Side-chain replacements in a minibinder for a PinQ/PinR-type serine recombinase

The target is a PinQ/PinR-type serine recombinase from Enterobacteriaceae, possibly a single domain of it.

Target sequence: MSRVFAYCRVSTLEQTTENQRREIEAAGFAIRSQRLIEEHISGSVAASERPGFIRLLDRMENGDVLIVTKLDRLGRALLQIVGGDKLIIPFC

Starting binder sequence: QNEEGPSITFHTNDPEILIAALKHFVKRNKLSKEEIRALRKRIRKLKNFSKKEKHQILAFLKSI

Here is the predicted structure of the unmutated complex.
Amino acid sequence: MSRVFAYCRVSTLEQTTENQRREIEAAGFAIRSQRLIEEHISGSVAASERPGFIRLLDRMENGDVLIVTKLDRLGRALLQIVGGDKLIIPFC
Amino acid sequence: QNEEGPSITFHTNDPEILIAALKHFVKRNKLSKEEIRALRKRIRKLKNFSKKEKHQILAFLKSI
Repeated sequence: MSRVFAYCRVSTLEQTTENQRREIEAAGFAIRSQRLIEEHISGSVAASERPGFIRLLDRMENGDVLIVTKLDRLGRALLQIVGGDKLIIPFC
Repeated sequence: QNEEGPSITFHTNDPEILIAALKHFVKRNKLSKEEIRALRKRIRKLKNFSKKEKHQILAFLKSI
């Protein structure tokens, strides 16, 4: 029904996307791999300048859900985000 | 059940990410002043952000 996307910025050093996927699944998300967007880019790059993030925003349609969190806080931060607050952005 | 019109649901704990998304969608979707006012009310209620982080987000929305 609703499409659920996740965006994770990944440090270019030694980190692997498989650890992040496992944490998302442990938090209770069934994320399809094509909707888990992982971008390997320095944290010093502003969010508005991250091409993978901007392309993801361009893909968003009415009814879509986007989950974005920092990689190094994915487990506990993800549970807090999912369990608590939502921001609904109008889509004209 | 949702009385709001078409929308995107957004979950984040990063204020920089949220501001980047708001910049994108306010422009692309040409949100009205009433819709921006509604967003400010929602942002004040968010639990994922500190007071300082909320001030940063709200200042952006007031500038537009």

All structures and binding effects described here come from computational prediction, and none from laboratory measurement.

1. What happens when the starting binder takes N13L/A20L? Predicted binding becomes far weaker. Originally, loop residue N13 rests against target I81, and A20 in the first helix meets target A47 and S48. The variant cannot be placed reliably on the target. Leucine may be too bulky at position 20, but the two replacements are not tested separately. The starting binder remains the working design.

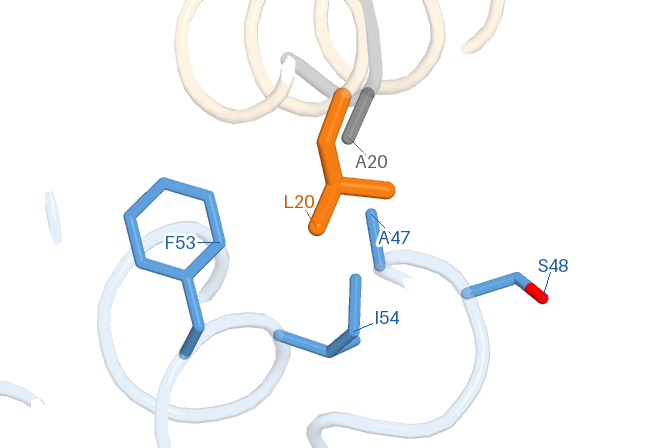
A20L beside target A47, S48, F53 and I54, with the old side chain gray, the new one orange and target residues blue. In every panel, a dashed line is a polar contact in that particular model; the description keeps to bonds found in a majority of the models.

2. How does I8L/L22K/F25Y fare? It is predicted to bind far more weakly and is dropped. The binder's strand residue I8 normally touches target M60 and F91, while in its first helix F25 meets target L57 and I89, and L22 grazes target L87 and I89. No dependable complex emerges. A lysine charge near these hydrophobic residues could be costly, as could either change of shape.

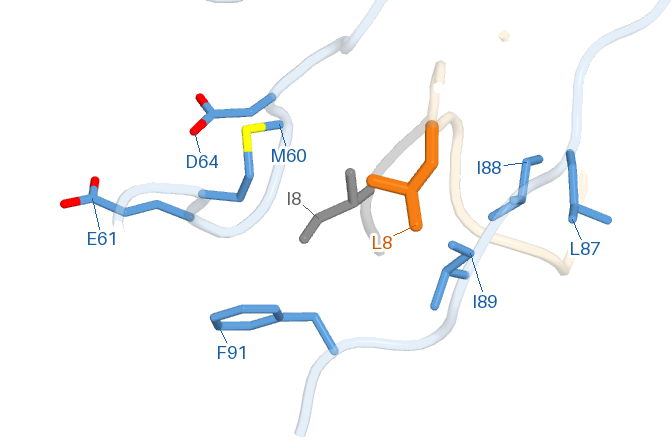
I8L, overlaid on the earlier design's pose, near target M60, I89 and F91.

3. What would you expect from G5P/F10I? Predicted binding is stronger, and both replacements enter the working design. On the binder's strand, I10 keeps the backbone hydrogen bond to target L87 and the contacts with target L66 and I89, but no longer reaches target V68. Binder A20 gains contact with target F53, while binder A21 loses target L57. Loop position 5 makes no lasting contact either way. Isoleucine suits strands and proline stiffens loops, so either could contribute.

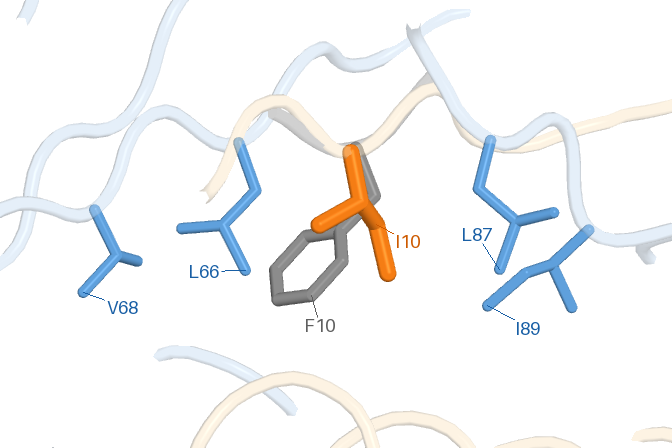
F10I among target L66, V68, L87 and I89.

4. Does H11F/R42P change the picture? Predicted binding stays about the same, so neither is kept. F11 preserves the strand's backbone bonds to target L66 and V68 and adds contact with target F29 and V65. In the second helix, P42 only brushes target L87, which arginine lay against, and binder L39 loses that partner. Gains and losses may cancel.

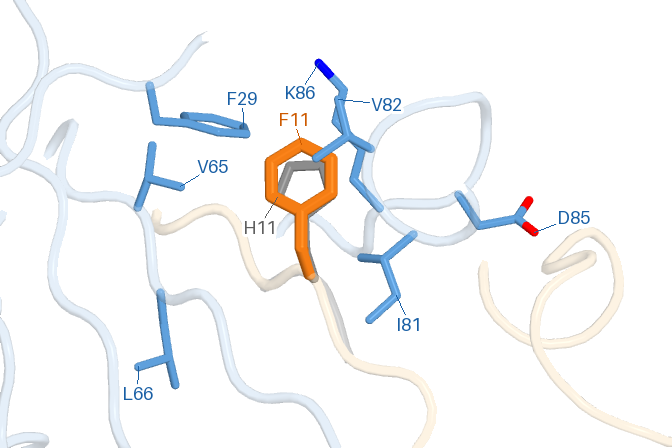
H11F with target F29, V65, L66, I81 and K86.

5. And I8A/I17M/H24N/I43G? The prediction is much weaker binding, with no trustworthy placement. In the working design, I8 meets target M60 and F91, I17 meets target F53 and V68, H24 hydrogen bonds to target D58, and I43 touches target L87. Alanine and glycine remove hydrophobic surface, and glycine may loosen the second helix, though no single replacement can be blamed.

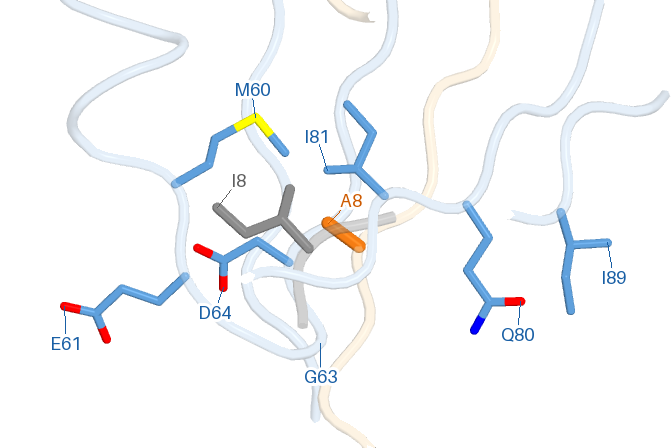
I8A with target M60, E61, D64 and I89.

6. Where does I10T/L31R/L46V lead? To far weaker predicted binding. T10 loses isoleucine's contacts with target L66 and I89, along with the backbone bond to target L87, and binder S7 and T12 lose hydrogen bonds too. In the loops, R31 bonds to the backbone of target P90, and V46 scarcely reaches target D85. A polar side chain facing a hydrophobic patch plausibly unsettles the strand.

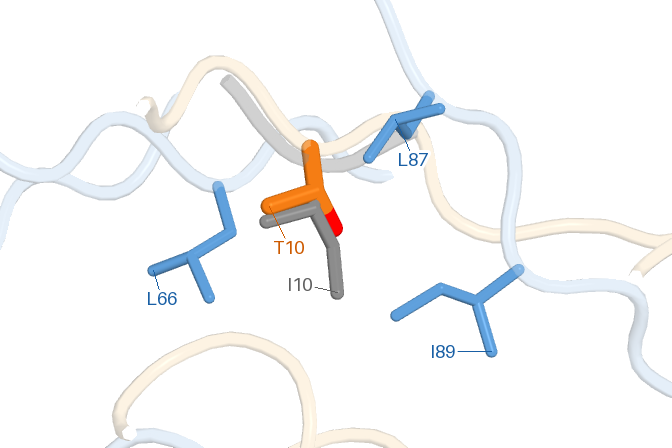
I10T facing target L66, L87 and I89.

7. What comes of T9S/N48L? Predicted binding hardly moves, and the working design stands. S9 gives up contact with target K86 but retains target V65 and the backbone bonds to target D64 and L66, suggesting that threonine's methyl group is dispensable. Binder position 48 only skims the target with either side chain.

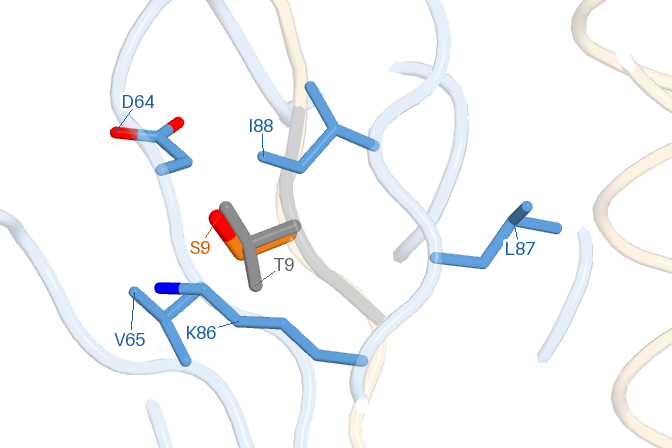
T9S alongside target D64, V65 and K86.

8. Does K23M/E35Q make a difference? Predicted binding is essentially unchanged, and the pair is set aside. M23 in the first helix makes fuller contact with target S48, while binder T12 loses target V68. Q35 in the second helix lies against target P90 as glutamate did, so that contact seems not to need a charge.

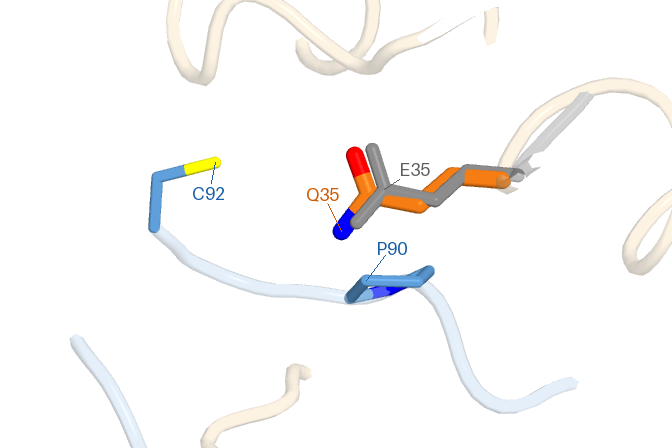
E35Q near target P90 and C92.

9. How about T9I/E16N/A20I/R42E? Binding is predicted to be far weaker, and the variant has no credible bound arrangement. Binder A20 had been nestled against target A47, S48 and F53, so isoleucine may crowd that spot. However, the round also alters the strand beside target V65, removes a negative charge near target R50 and reverses a charge beside target L87.

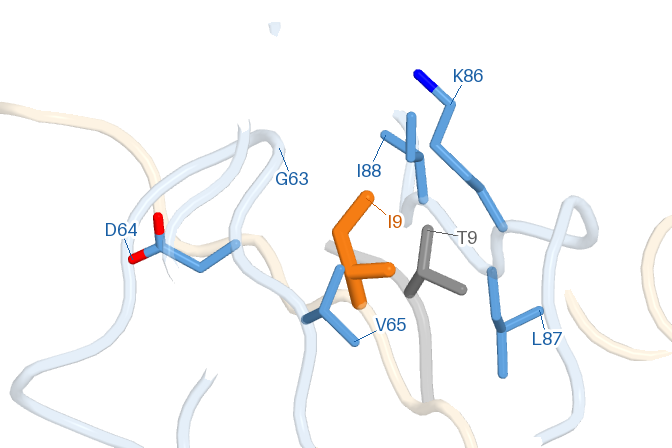
T9I alongside target D64, V65, K86 and I88.

10. Which way does E35A/R42M go? Predicted binding weakens. Both positions lie in the second helix, where A35 nearly loses target P90, while M42 keeps target L87 and adds target I88. Binder N48 gains hydrogen bonds, but binder K47 no longer lies against target D85. Since glutamine was tolerated at position 35, alanine may simply be too short.

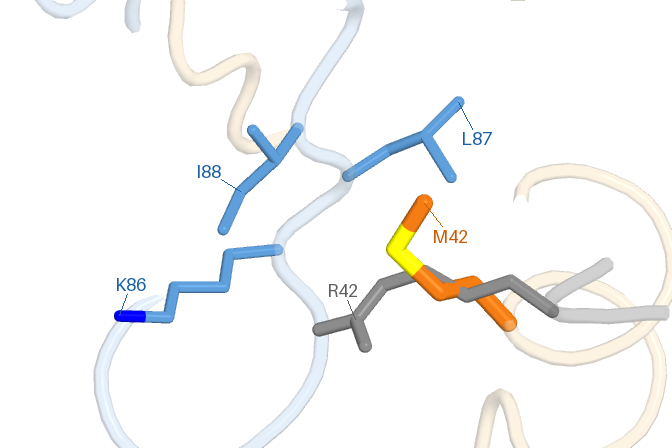
R42M beside target K86, L87 and I88.

11. What follows from P6V/I17Q/K23R/L39F? Much weaker predicted binding, without a reliable complex to inspect. Beforehand, binder P6 touches target N62 and F91, I17 covers target F53 and V68, and L39 meets target L87 and I89. Polar glutamine probably suits its hydrophobic surroundings poorly, and phenylalanine may be too large at position 39, but their effects cannot be separated.

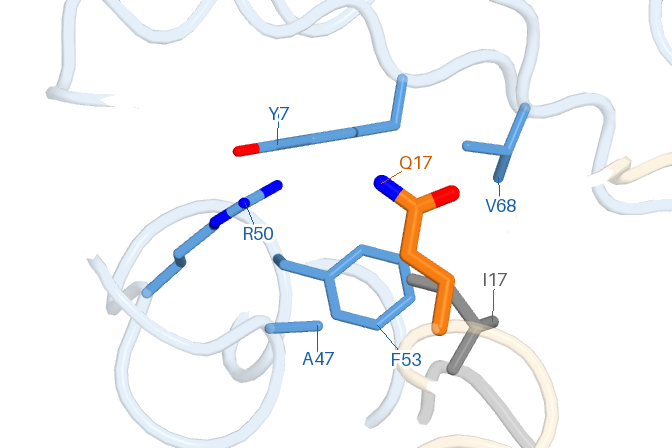
I17Q among target Y7, A47, R50, F53 and V68.

12. What does A20S/L31F/K47A do? It weakens predicted binding. S20 gains a hydrogen bond to the backbone of target S48 but loses target F53. In the binder's loops, F31 leaves target P90, and A47 loses both the contact and the backbone hydrogen bond with target D85. The new bond apparently cannot make up for these losses.

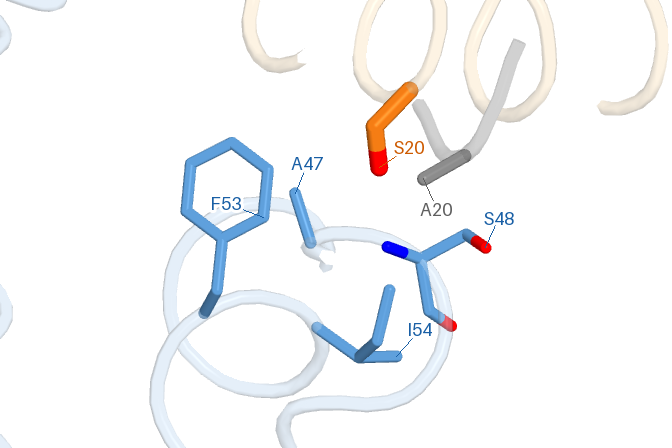
A20S beside target A47, S48, F53 and I54.

13. How does the binder respond to I8L/R28Y? Its predicted binding is far weaker. L8 retains isoleucine's contacts and adds target D64. In the first helix, R28 had hydrogen bonded to the backbone of target L57 and M60 and leaned on target F91, whereas Y28 holds nothing consistently. Losing arginine is the more visible explanation, although I8L also appeared in round 2 and may carry its own cost.

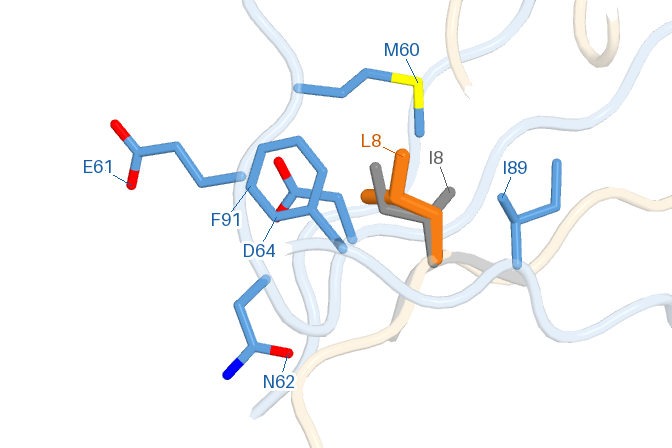
I8L among target M60, D64, I89 and F91.

14. What is your guess for P6N/E16D/R42Q/L46F? Predicted binding strengthens, and this becomes the working design. N6 adds hydrogen bonding to target N62. Where E16 made only glancing contact, the shorter D16 forms a salt bridge with target R50 and bonds to the backbone of target A47. Q42 bonds to the backbone of target I88, and the broad ring of F46 extends from target D85 to K86 and L87. Any of these could contribute.

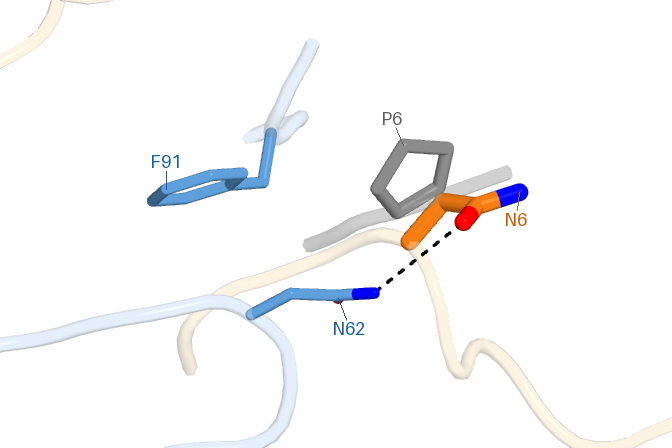
P6N with target N62 and F91.

15. What about I8M/A20L/L39F/Q42Y? Far weaker binding is predicted, and the variant's position is uncertain. The replacements disturb the strand beside target M60, the first helix beside target A47 and S48, and the second helix along target L87 to I89. A20L and L39F each appeared in an earlier steep decline, which fits crowding without proving it.

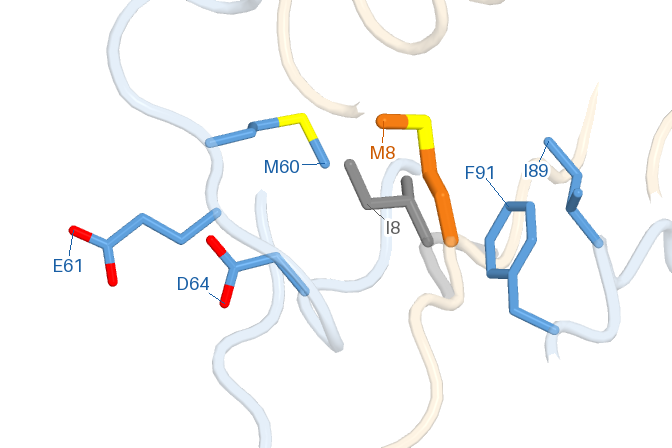
I8M near target M60, E61, D64, I89 and F91.

16. How does I8V/L18A/L39I turn out? Predicted binding is stronger, and the replacements are kept. V8 retains target M60 and F91 and the backbone bond to target I89. A18 largely withdraws from target L87, and I39 shifts from target L87 and I89 to P90. Binder R28 gains a salt bridge with target E61, while binder T12 loses target V68. Smaller side chains may let the binder settle differently, but the contacts do not clearly explain the gain.

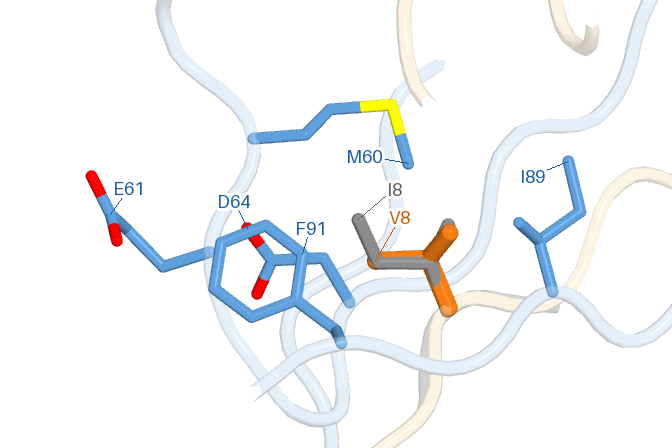
I8V near target M60, E61, D64, I89 and F91.

The best design combines rounds 3, 14 and 16, carrying G5P/P6N/I8V/F10I/E16D/L18A/L39I/R42Q/L46F. Its predicted binding is far stronger than the starting binder's, and its interface is modelled with confidence.

Final sequence: QNEEPNSVTIHTNDPDIAIAALKHFVKRNKLSKEEIRAIRKQIRKFKNFSKKEKHQILAFLKSI

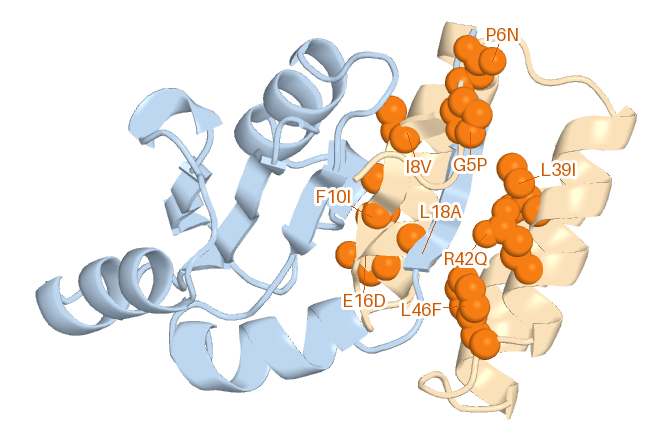
The final complex, with the target pale blue, the binder pale orange and side chains that differ from the start as orange spheres.

What, then, does this target want? The predictions favor a binder strand, positions 7 to 11, whose backbone pairs with target G63 to V68 on one side and target L87 to I89 on the other. They favor beta-branched hydrophobic residues there: valine or isoleucine at 8, and isoleucine at 10.

In the binder's first helix, they favor aspartate at 16 near target R50, hydrophobic I17 and F25, a small alanine at 20, and arginine at 28 to reach the target's backbone. Farther along, the preferred design sets L31, E35 and I39 against target P90, Q42 against target I88, and F46, K47 and N48 around target D85.

The predictions argue against bulk at binder positions 20 and 39, polar residues at 10 and 17, leucine, methionine or alanine at 8, and giving up R28. Each of these lessons rests on replacements made in groups, so each remains an inference.